# Editing a minibinder against Vibrio GDP-mannose pyrophosphatase

The target was GDP-mannose pyrophosphatase from Vibrio, or possibly one domain of it. Its binding site combined helical residues (including a proline, two serines and a cysteine), strand residues (including two tyrosines and an aspartate) and nearby loops. All structures and outcomes described here are computational predictions, and none was measured in an assay.

Target sequence: MKSEVVSEHKVSGGFLSVFSLSLKTPKINDVGHIVQTREVVRQSNSVFVLPYDPKSGDFLAVLQHRAGAIDEESTLVIEPVAGRIDKDLTPSSIAVAELEEEAGLKCEVCDLVYLGDMLLSPGASTEKGSFYLMPCDLSDIQSETKHGLEEEGEDILLLKLNLNSDEYGYLPSLPLGFLTSQAKIRV

Starting binder sequence: MNREEIKAFAREAFRRVAEAGDIPLLDRLEKQFARGAGVMSDAQLEALARRIEVEADGAEERDRRRRQ

Computed backbone of the complex, before any changes:
């Protein structure tokens, strides 16, 4: 069962690709269709990966400013290591690359634990995330190190946190909440 | 094979699929291995890695046919 795009046009002029879709949508468990107009952000999919230490319960997260938090008390958000998926690369290989770039961790795709794909906000966006854990030894990793590509406007602070903590001092993203919960049941 | 040998075996199979240019297959196989590694015994994971290697054989054969 799938909606049919009758027509579409791009309504955005900036960085985001926002489309207005005219849809013919089959009714669920009923005969007939609904005619709808919906706006959707079309964007590349993402990977999310949490490096964690099963022995200590430590994990690594990134702290960065996010425009999506503009209406919160802080624009700083705690998130997992993440990256956008290029058409020519697998999500697993991007997770490995982002672990090095954002966390300074070298690993291979065979070191990952894959948890599945999930839509992030399907009411407004096409974005799908691929979710991973990377169990590893974090005993020698320092917290509060600067990472990211400055030439791309990235300012990322790497934090070493613990799964047994009651709170982290900043709002987490949903991917972080999911991945830390999954890591907890494996410790 | 022990866990490290199984990983090395799978890694070589992934390299062969990548060289054959079948990115959708590579993605599926890497995810299958990564899902299995979290829950499977060494024997089960070895069996999975060997099935992945058969898939790599298939990818290489399809690539050879495309180049002819």
């Amino acid at each position: 069962m799938k909606s049919e795009v009758v027509s579409e046009h791009k309504v955005s002029g900036g960085f985001l690709s926002v489309f207005s879709l005219s849809l013919k949508t089959p009714k669920i468990n009923d005969v007939g269709h609904i005619v709808q107009t919906r706006e959707v952000v079309r964007q590349s999919n993402s990977v999310f990966v949490l490096p964690y230490d099963p022995k200590s319960g430590d994990f690594l997260a990134v702290l960065q400013h996010r425009a999506g938090a503009i209406d919160e008390e802080s624009t700083l958000v705690i998130e997992p290591v993440a990256g956008r998926i290029d058409k020519d690369l697998t999500p697993s290989s991007i997770a490995v690359a982002e672990l090095e770039e954002e966390a300074g961790l070298k690993c291979e795709v065979c070191d990952l634990v894959y948890l599945g794909d999930m839509l992030l906000s399907p009411g407004a966006s096409t974005e799908k995330g691929s979710f991973y854990l990377m169990p590893c030894d974090l005993s020698d990793i320092q917290s509060e190190t600067k990472h990211g590509l400055e030439e791309e406007g990235e300012d990322i602070l790497l934090l070493k946190l613990n799964l047994n903590s009651d709170e982290y001092g900043y709002l987490p993203s949903l991917p972080l909440g999911f991945l830390t919960s999954q890591a907890k049941i494996r410790v | 094979m022990n866990r490290e040998e199984i990983k090395a075996f799978a890694r070589e199979a992934f390299r062969r699929v990548a060289e054959a240019g079948d990115i959708p297959l590579l993605d599926r196989l890497e995810k299958q291995f990564a899902r299995g590694a979290g829950v499977m015994s060494d024997a089960q994971l070895e069996a999975l890695a060997r099935r992945i290697e058969v898939e790599a054989d298939g990818a290489e054969e399809r690539d050879r046919r495309r180049r002819q």

The 68-residue binder met the site with two helices. From the first, Lys7 and Arg11 formed salt bridges with the target's Asp111 and Glu108, while the second ran past the target's Thr90, Pro91 and Tyr114. Each variant was built on the best design so far, called the parent, and compared with it.

## Leu26→Gln / Glu30→Ala

Predicted affinity fell sharply with Leu26→Gln / Glu30→Ala. In the parent's second helix, Leu26 had rested against the target's Thr90, and Glu30 had hydrogen-bonded to that threonine while touching Ser92 and Val109. The variant could not be placed reliably on the target. Alanine cannot make that hydrogen bond and glutamine is more polar than leucine, so either edit may have loosened the hold on Thr90.

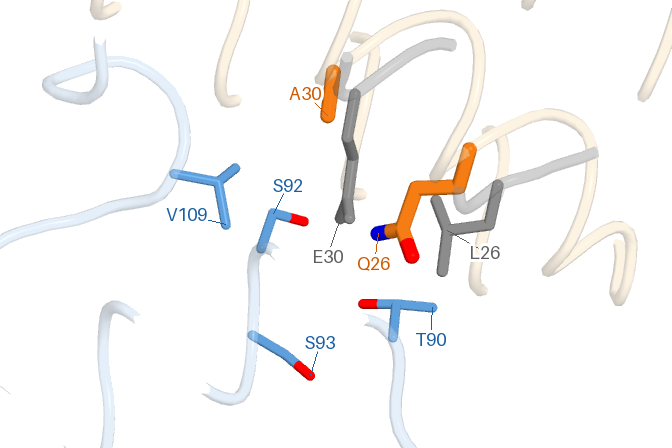
Leu26→Gln / Glu30→Ala near the target's Thr90, Ser92 and Val109, with old side chains in gray, new ones in orange and target residues in blue. In every panel, a dashed line is a polar contact in that particular model; only those that persist from model to model count as bonds in the text.

## Leu26→Phe / Lys31→Leu

In the Leu26→Phe / Lys31→Leu variant, modelled recognition of the target was far poorer than in the parent. Lys31, also in the second helix, had lain against the target's Pro91 and Tyr114, formed a salt bridge with Asp117 and hydrogen-bonded to Ser130. Leucine offered no charged tip, and phenylalanine added bulk beside Thr90. No dependable pose emerged, and this variant alone could not apportion the loss.

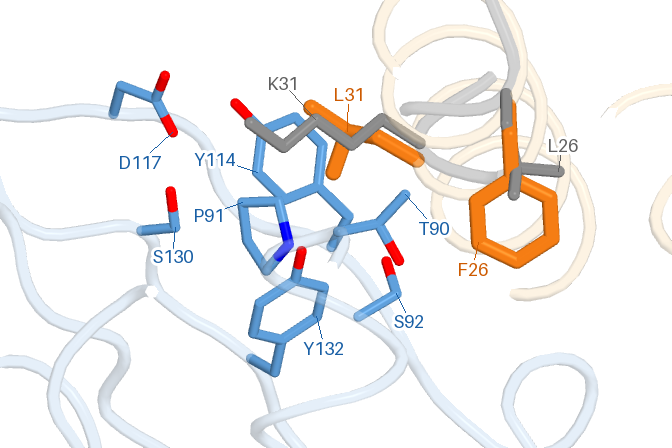
Leu26→Phe / Lys31→Leu laid onto the parent's pose, near the target's Thr90, Pro91, Tyr114 and Asp117.

## Glu30→Asp / Ala34→Gly

Glu30→Asp / Ala34→Gly was predicted to reduce affinity. The shorter Asp30 hydrogen-bonded to the target's Ser92 and still touched Val109, but no longer reached Thr90. Further along the helix, Gly34 kept alanine's backbone hydrogen bond with the target's Tyr114 while giving up its packing against Leu112, Val113 and Tyr114. The binder's Asp27 and Lys31 also lost contact with Pro91, suggesting a shifted helix, for which either edit could have been responsible.

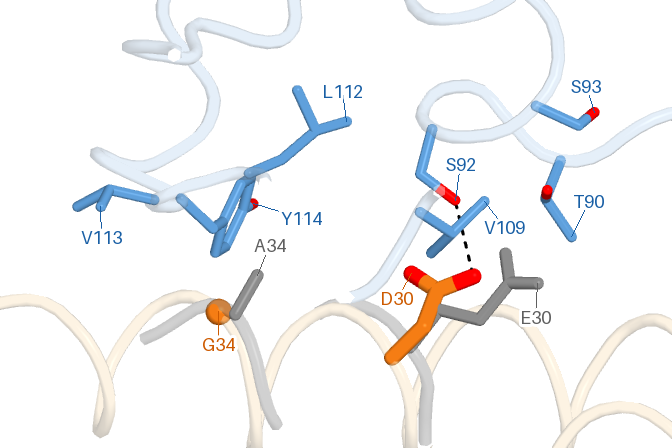
Glu30→Asp / Ala34→Gly beside the target's Thr90, Ser92, Val109 and Tyr114.

## Arg35→Ile

Under Arg35→Ile, the interface was expected to become weaker. Both side chains leaned on the target's Tyr114 from the second helix, so the contacts did not explain the decline. Arginine's long, positively charged side chain may simply suit an aromatic ring better than a short, branched one.

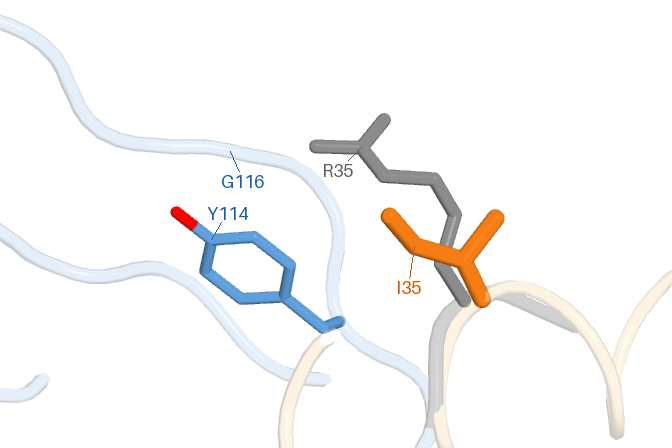
Arg35→Ile next to the target's Tyr114 and Gly116.

## Ile23→Val / Glu30→Ser

Computed affinity dropped steeply with Ile23→Val / Glu30→Ser, and the binder's placement became uncertain. Ile23, in the second helix, had only grazed the target's Lys87, Asp88 and Thr90. Serine can form hydrogen bonds but was probably too short to replace Glu30's link to Thr90. All three variants that shortened Glu30 had fared poorly, although each carried a second edit.

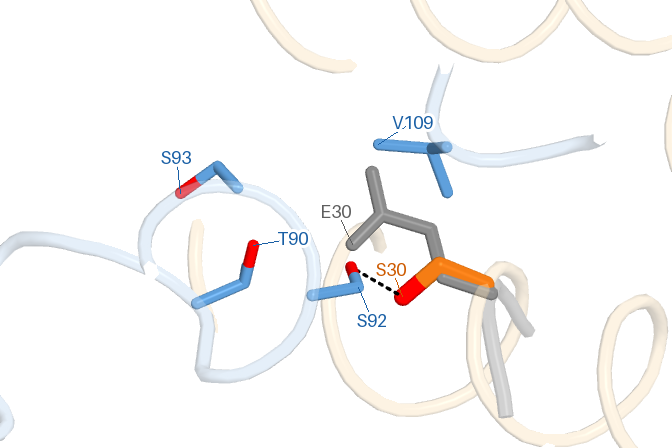
Glu30→Ser near the target's Thr90, Ser92 and Val109.

## Lys7→Val / Lys31→Trp

With Lys7→Val / Lys31→Trp, predicted recognition was much poorer than in the parent, and no trustworthy pose was found. Lys7 had lain against the target's Cys110 and paired with Asp111, while Lys31 had paired with Asp117. Neither replacement was charged, so each helix presumably lost a salt bridge.

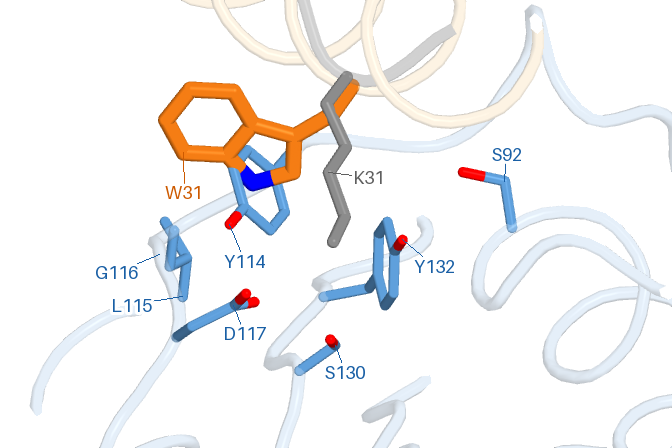
Lys31→Trp laid onto the parent's pose, near the target's Tyr114, Asp117 and Ser130.

## Lys7→Phe

Lys7→Phe was predicted to reduce affinity greatly. This single edit left the binder without a reliable position on the target. A phenyl ring could in principle cover the target's Cys110 but could not pair with Asp111, which suggested that lysine's charge mattered.

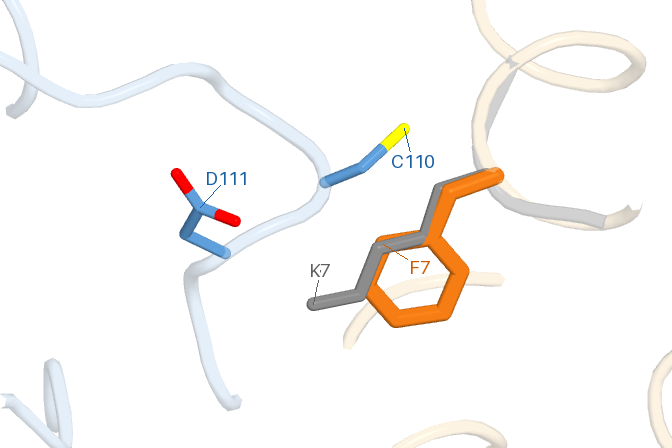
Lys7→Phe beside the target's Cys110 and Asp111.

## Gly38→Ser

Under Gly38→Ser, the modelled interface became neither appreciably stronger nor weaker. Gly38, in the second helix, had only brushed the target's Val113, whereas serine packed against it. A small polar group on a hydrophobic side chain apparently added little, and the edit was not kept.

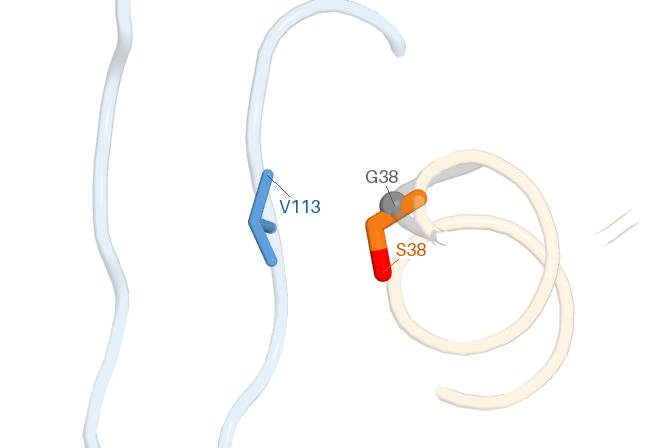
Gly38→Ser next to the target's Val113.

## Lys7→Glu

Predicted affinity was far lower with Lys7→Glu, and the pose was unresolved. The edit replaced the positive partner of the target's Asp111 with a negative charge, close to Glu108 as well. Repulsion was plausible, but since neutral phenylalanine had also fared badly, losing the salt bridge may have been enough.

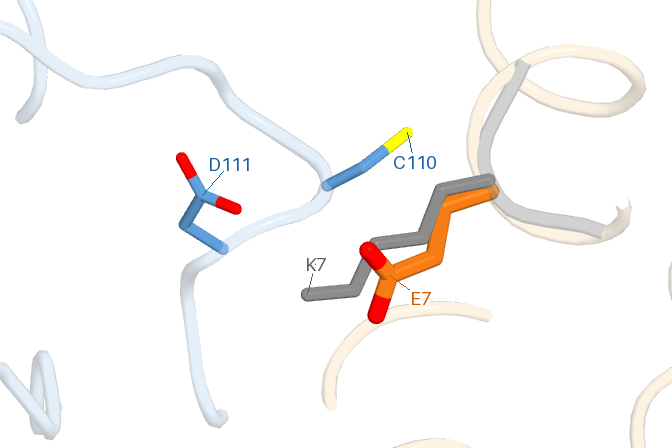
Lys7→Glu laid onto the parent's pose, beside the target's Cys110 and Asp111.

## Lys31→Leu

In the Lys31→Leu variant, computed recognition was far poorer than in the parent, with no convincing pose. The edit was thus damaging even without its earlier companion at position 26. Leucine might have mimicked lysine's packing against the target's Pro91 and Tyr114, but it could not replace the polar links to Asp117 and Ser130.

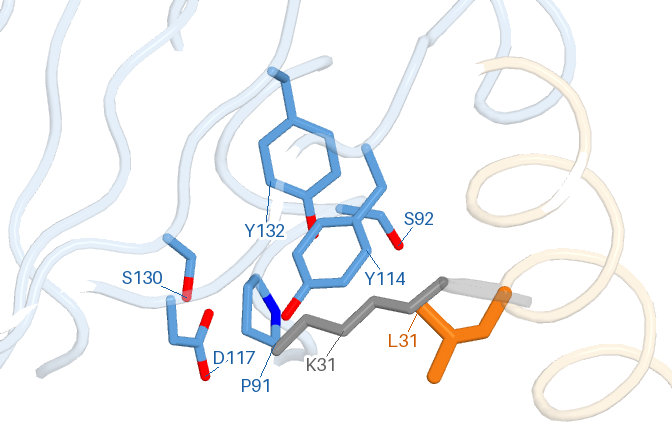
Lys31→Leu among the target's Pro91, Tyr114, Asp117 and Ser130.

## Phe9→Leu / Ala34→Gly

Phe9→Leu / Ala34→Gly was predicted to enhance affinity greatly, and this variant became the parent. Position 9, in the first helix, made no lasting target contact as either residue. Gly34 again shed alanine's packing and kept the backbone hydrogen bond with the target's Tyr114. Meanwhile, the binder's Arg11 gained a contact with Cys110 and Phe14 lost one.

These contacts did not readily explain the gain. Glycine may have let the helix settle against the strand, or leucine may have adjusted the binder's internal packing. Since Ala34→Gly had also appeared in a poorer variant, neither edit could be credited alone.

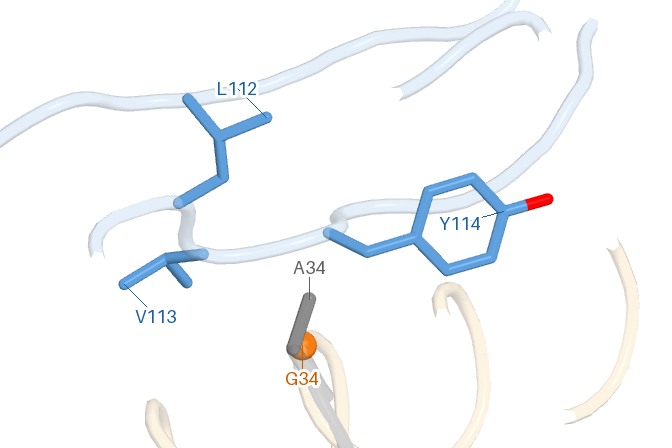
Ala34→Gly against the target's Leu112, Val113 and Tyr114.

## Gly34→Gln

Under Gly34→Gln, the interface was predicted to weaken. Glutamine kept the backbone bond with the target's Tyr114, added hydrogen bonds to Ser92 and the backbone of Val109, and packed against Leu112, Val113 and Tyr114. The binder's Phe14 also regained Cys110. However, Arg11 lost Cys110, Glu30 lost Ser92 and Lys31 lost Pro91. The larger side chain seemed to gain its contacts by displacing its neighbours.

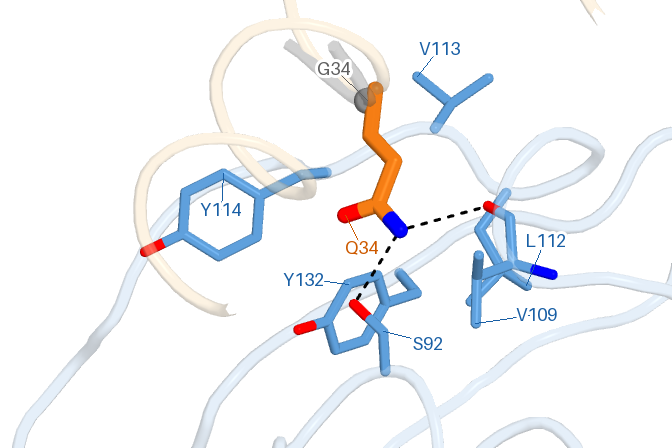
Gly34→Gln among the target's Ser92, Val109, Leu112, Val113 and Tyr114.

## Leu26→Phe

Modelled affinity fell a long way with Leu26→Phe. The ring still touched the target's Thr90, but the binder's Glu30 lost both its hydrogen bond and its packing with that residue, and Asp27 lost Pro91. The extra bulk probably pushed this part of the helix away from the target.

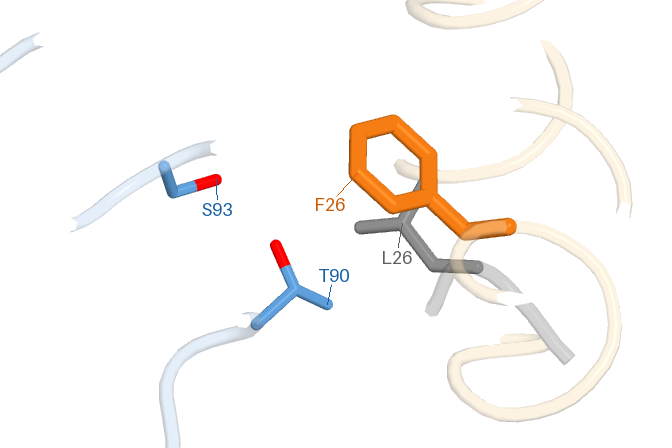
Leu26→Phe beside the target's Thr90 and Ser93.

## Lys31→Phe / Gly38→Met

In the Lys31→Phe / Gly38→Met variant, predicted recognition was much poorer than in the parent, and no reliable pose was obtained. Phenylalanine could not maintain Lys31's salt bridge with the target's Asp117, a limitation shared by leucine and tryptophan. Methionine added bulk where glycine had just skimmed Val113, but its own effect could not be separated.

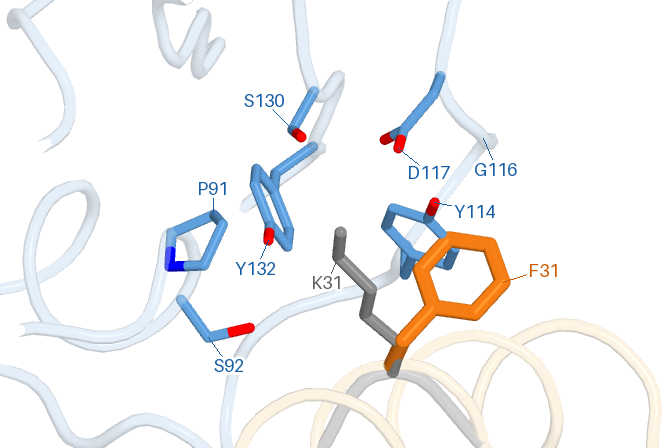
Lys31→Phe laid onto the parent's pose, near the target's Pro91, Tyr114 and Asp117.

## Ala37→Leu

Ala37→Leu was predicted to enhance affinity, and the edit was kept. Ala37, in the second helix, had made only glancing contact with the target's Leu112. Leucine reached far enough to pack against Asp111 and Val113, probably covering more surface without disturbing the existing salt bridges.

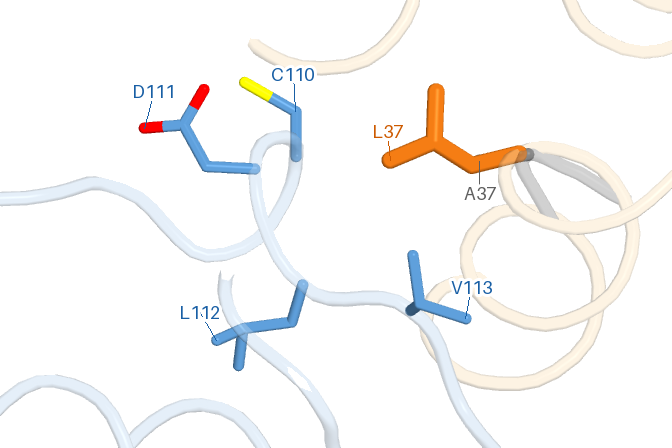
Ala37→Leu beside the target's Asp111, Leu112 and Val113.

## The resulting design

The best design overall carried Phe9→Leu / Ala34→Gly / Ala37→Leu. It was predicted to bind far better than the starting design, and its interface was modelled with confidence.

Final binder sequence: MNREEIKALAREAFRRVAEAGDIPLLDRLEKQFGRGLGVMSDAQLEALARRIEVEADGAEERDRRRRQ

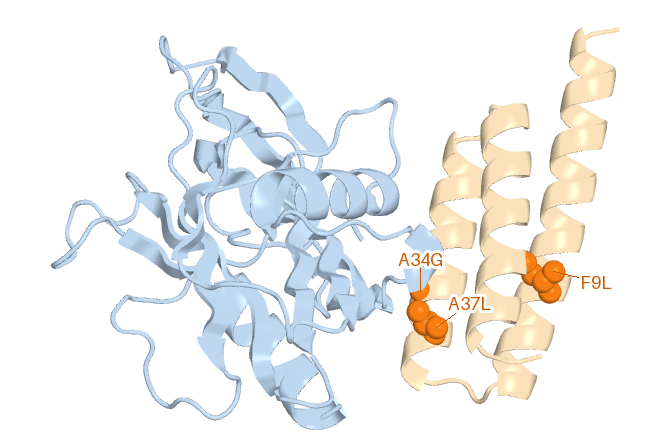
The whole final complex, with the target in pale blue, the binder in pale orange and the side chains that differ from the start as orange spheres.

## What this target wants from a binder

The predictions favored lysines at binder positions 7 and 31, paired with the target's Asp111 and Asp117. Hydrophobic replacements fared badly at both, as did an acid at 7. Arg11 supplied another salt bridge, to Glu108, though it was never varied.

Around the target's Thr90, the models favored leucine over a bulky ring at position 26. They also appeared to favor a full-length glutamate at 30, although that position was only edited alongside others.

Along the target's strand, the favored arrangement was glycine at 34 (gained together with Leu9) with its backbone bonded to Tyr114, arginine at 35 against the tyrosine ring, and leucine at 37 against Val113. Overall, the predictions favored adding hydrophobic bulk where there was room, as at 37, while preserving the charge pairs and avoiding larger side chains at 26 and 34.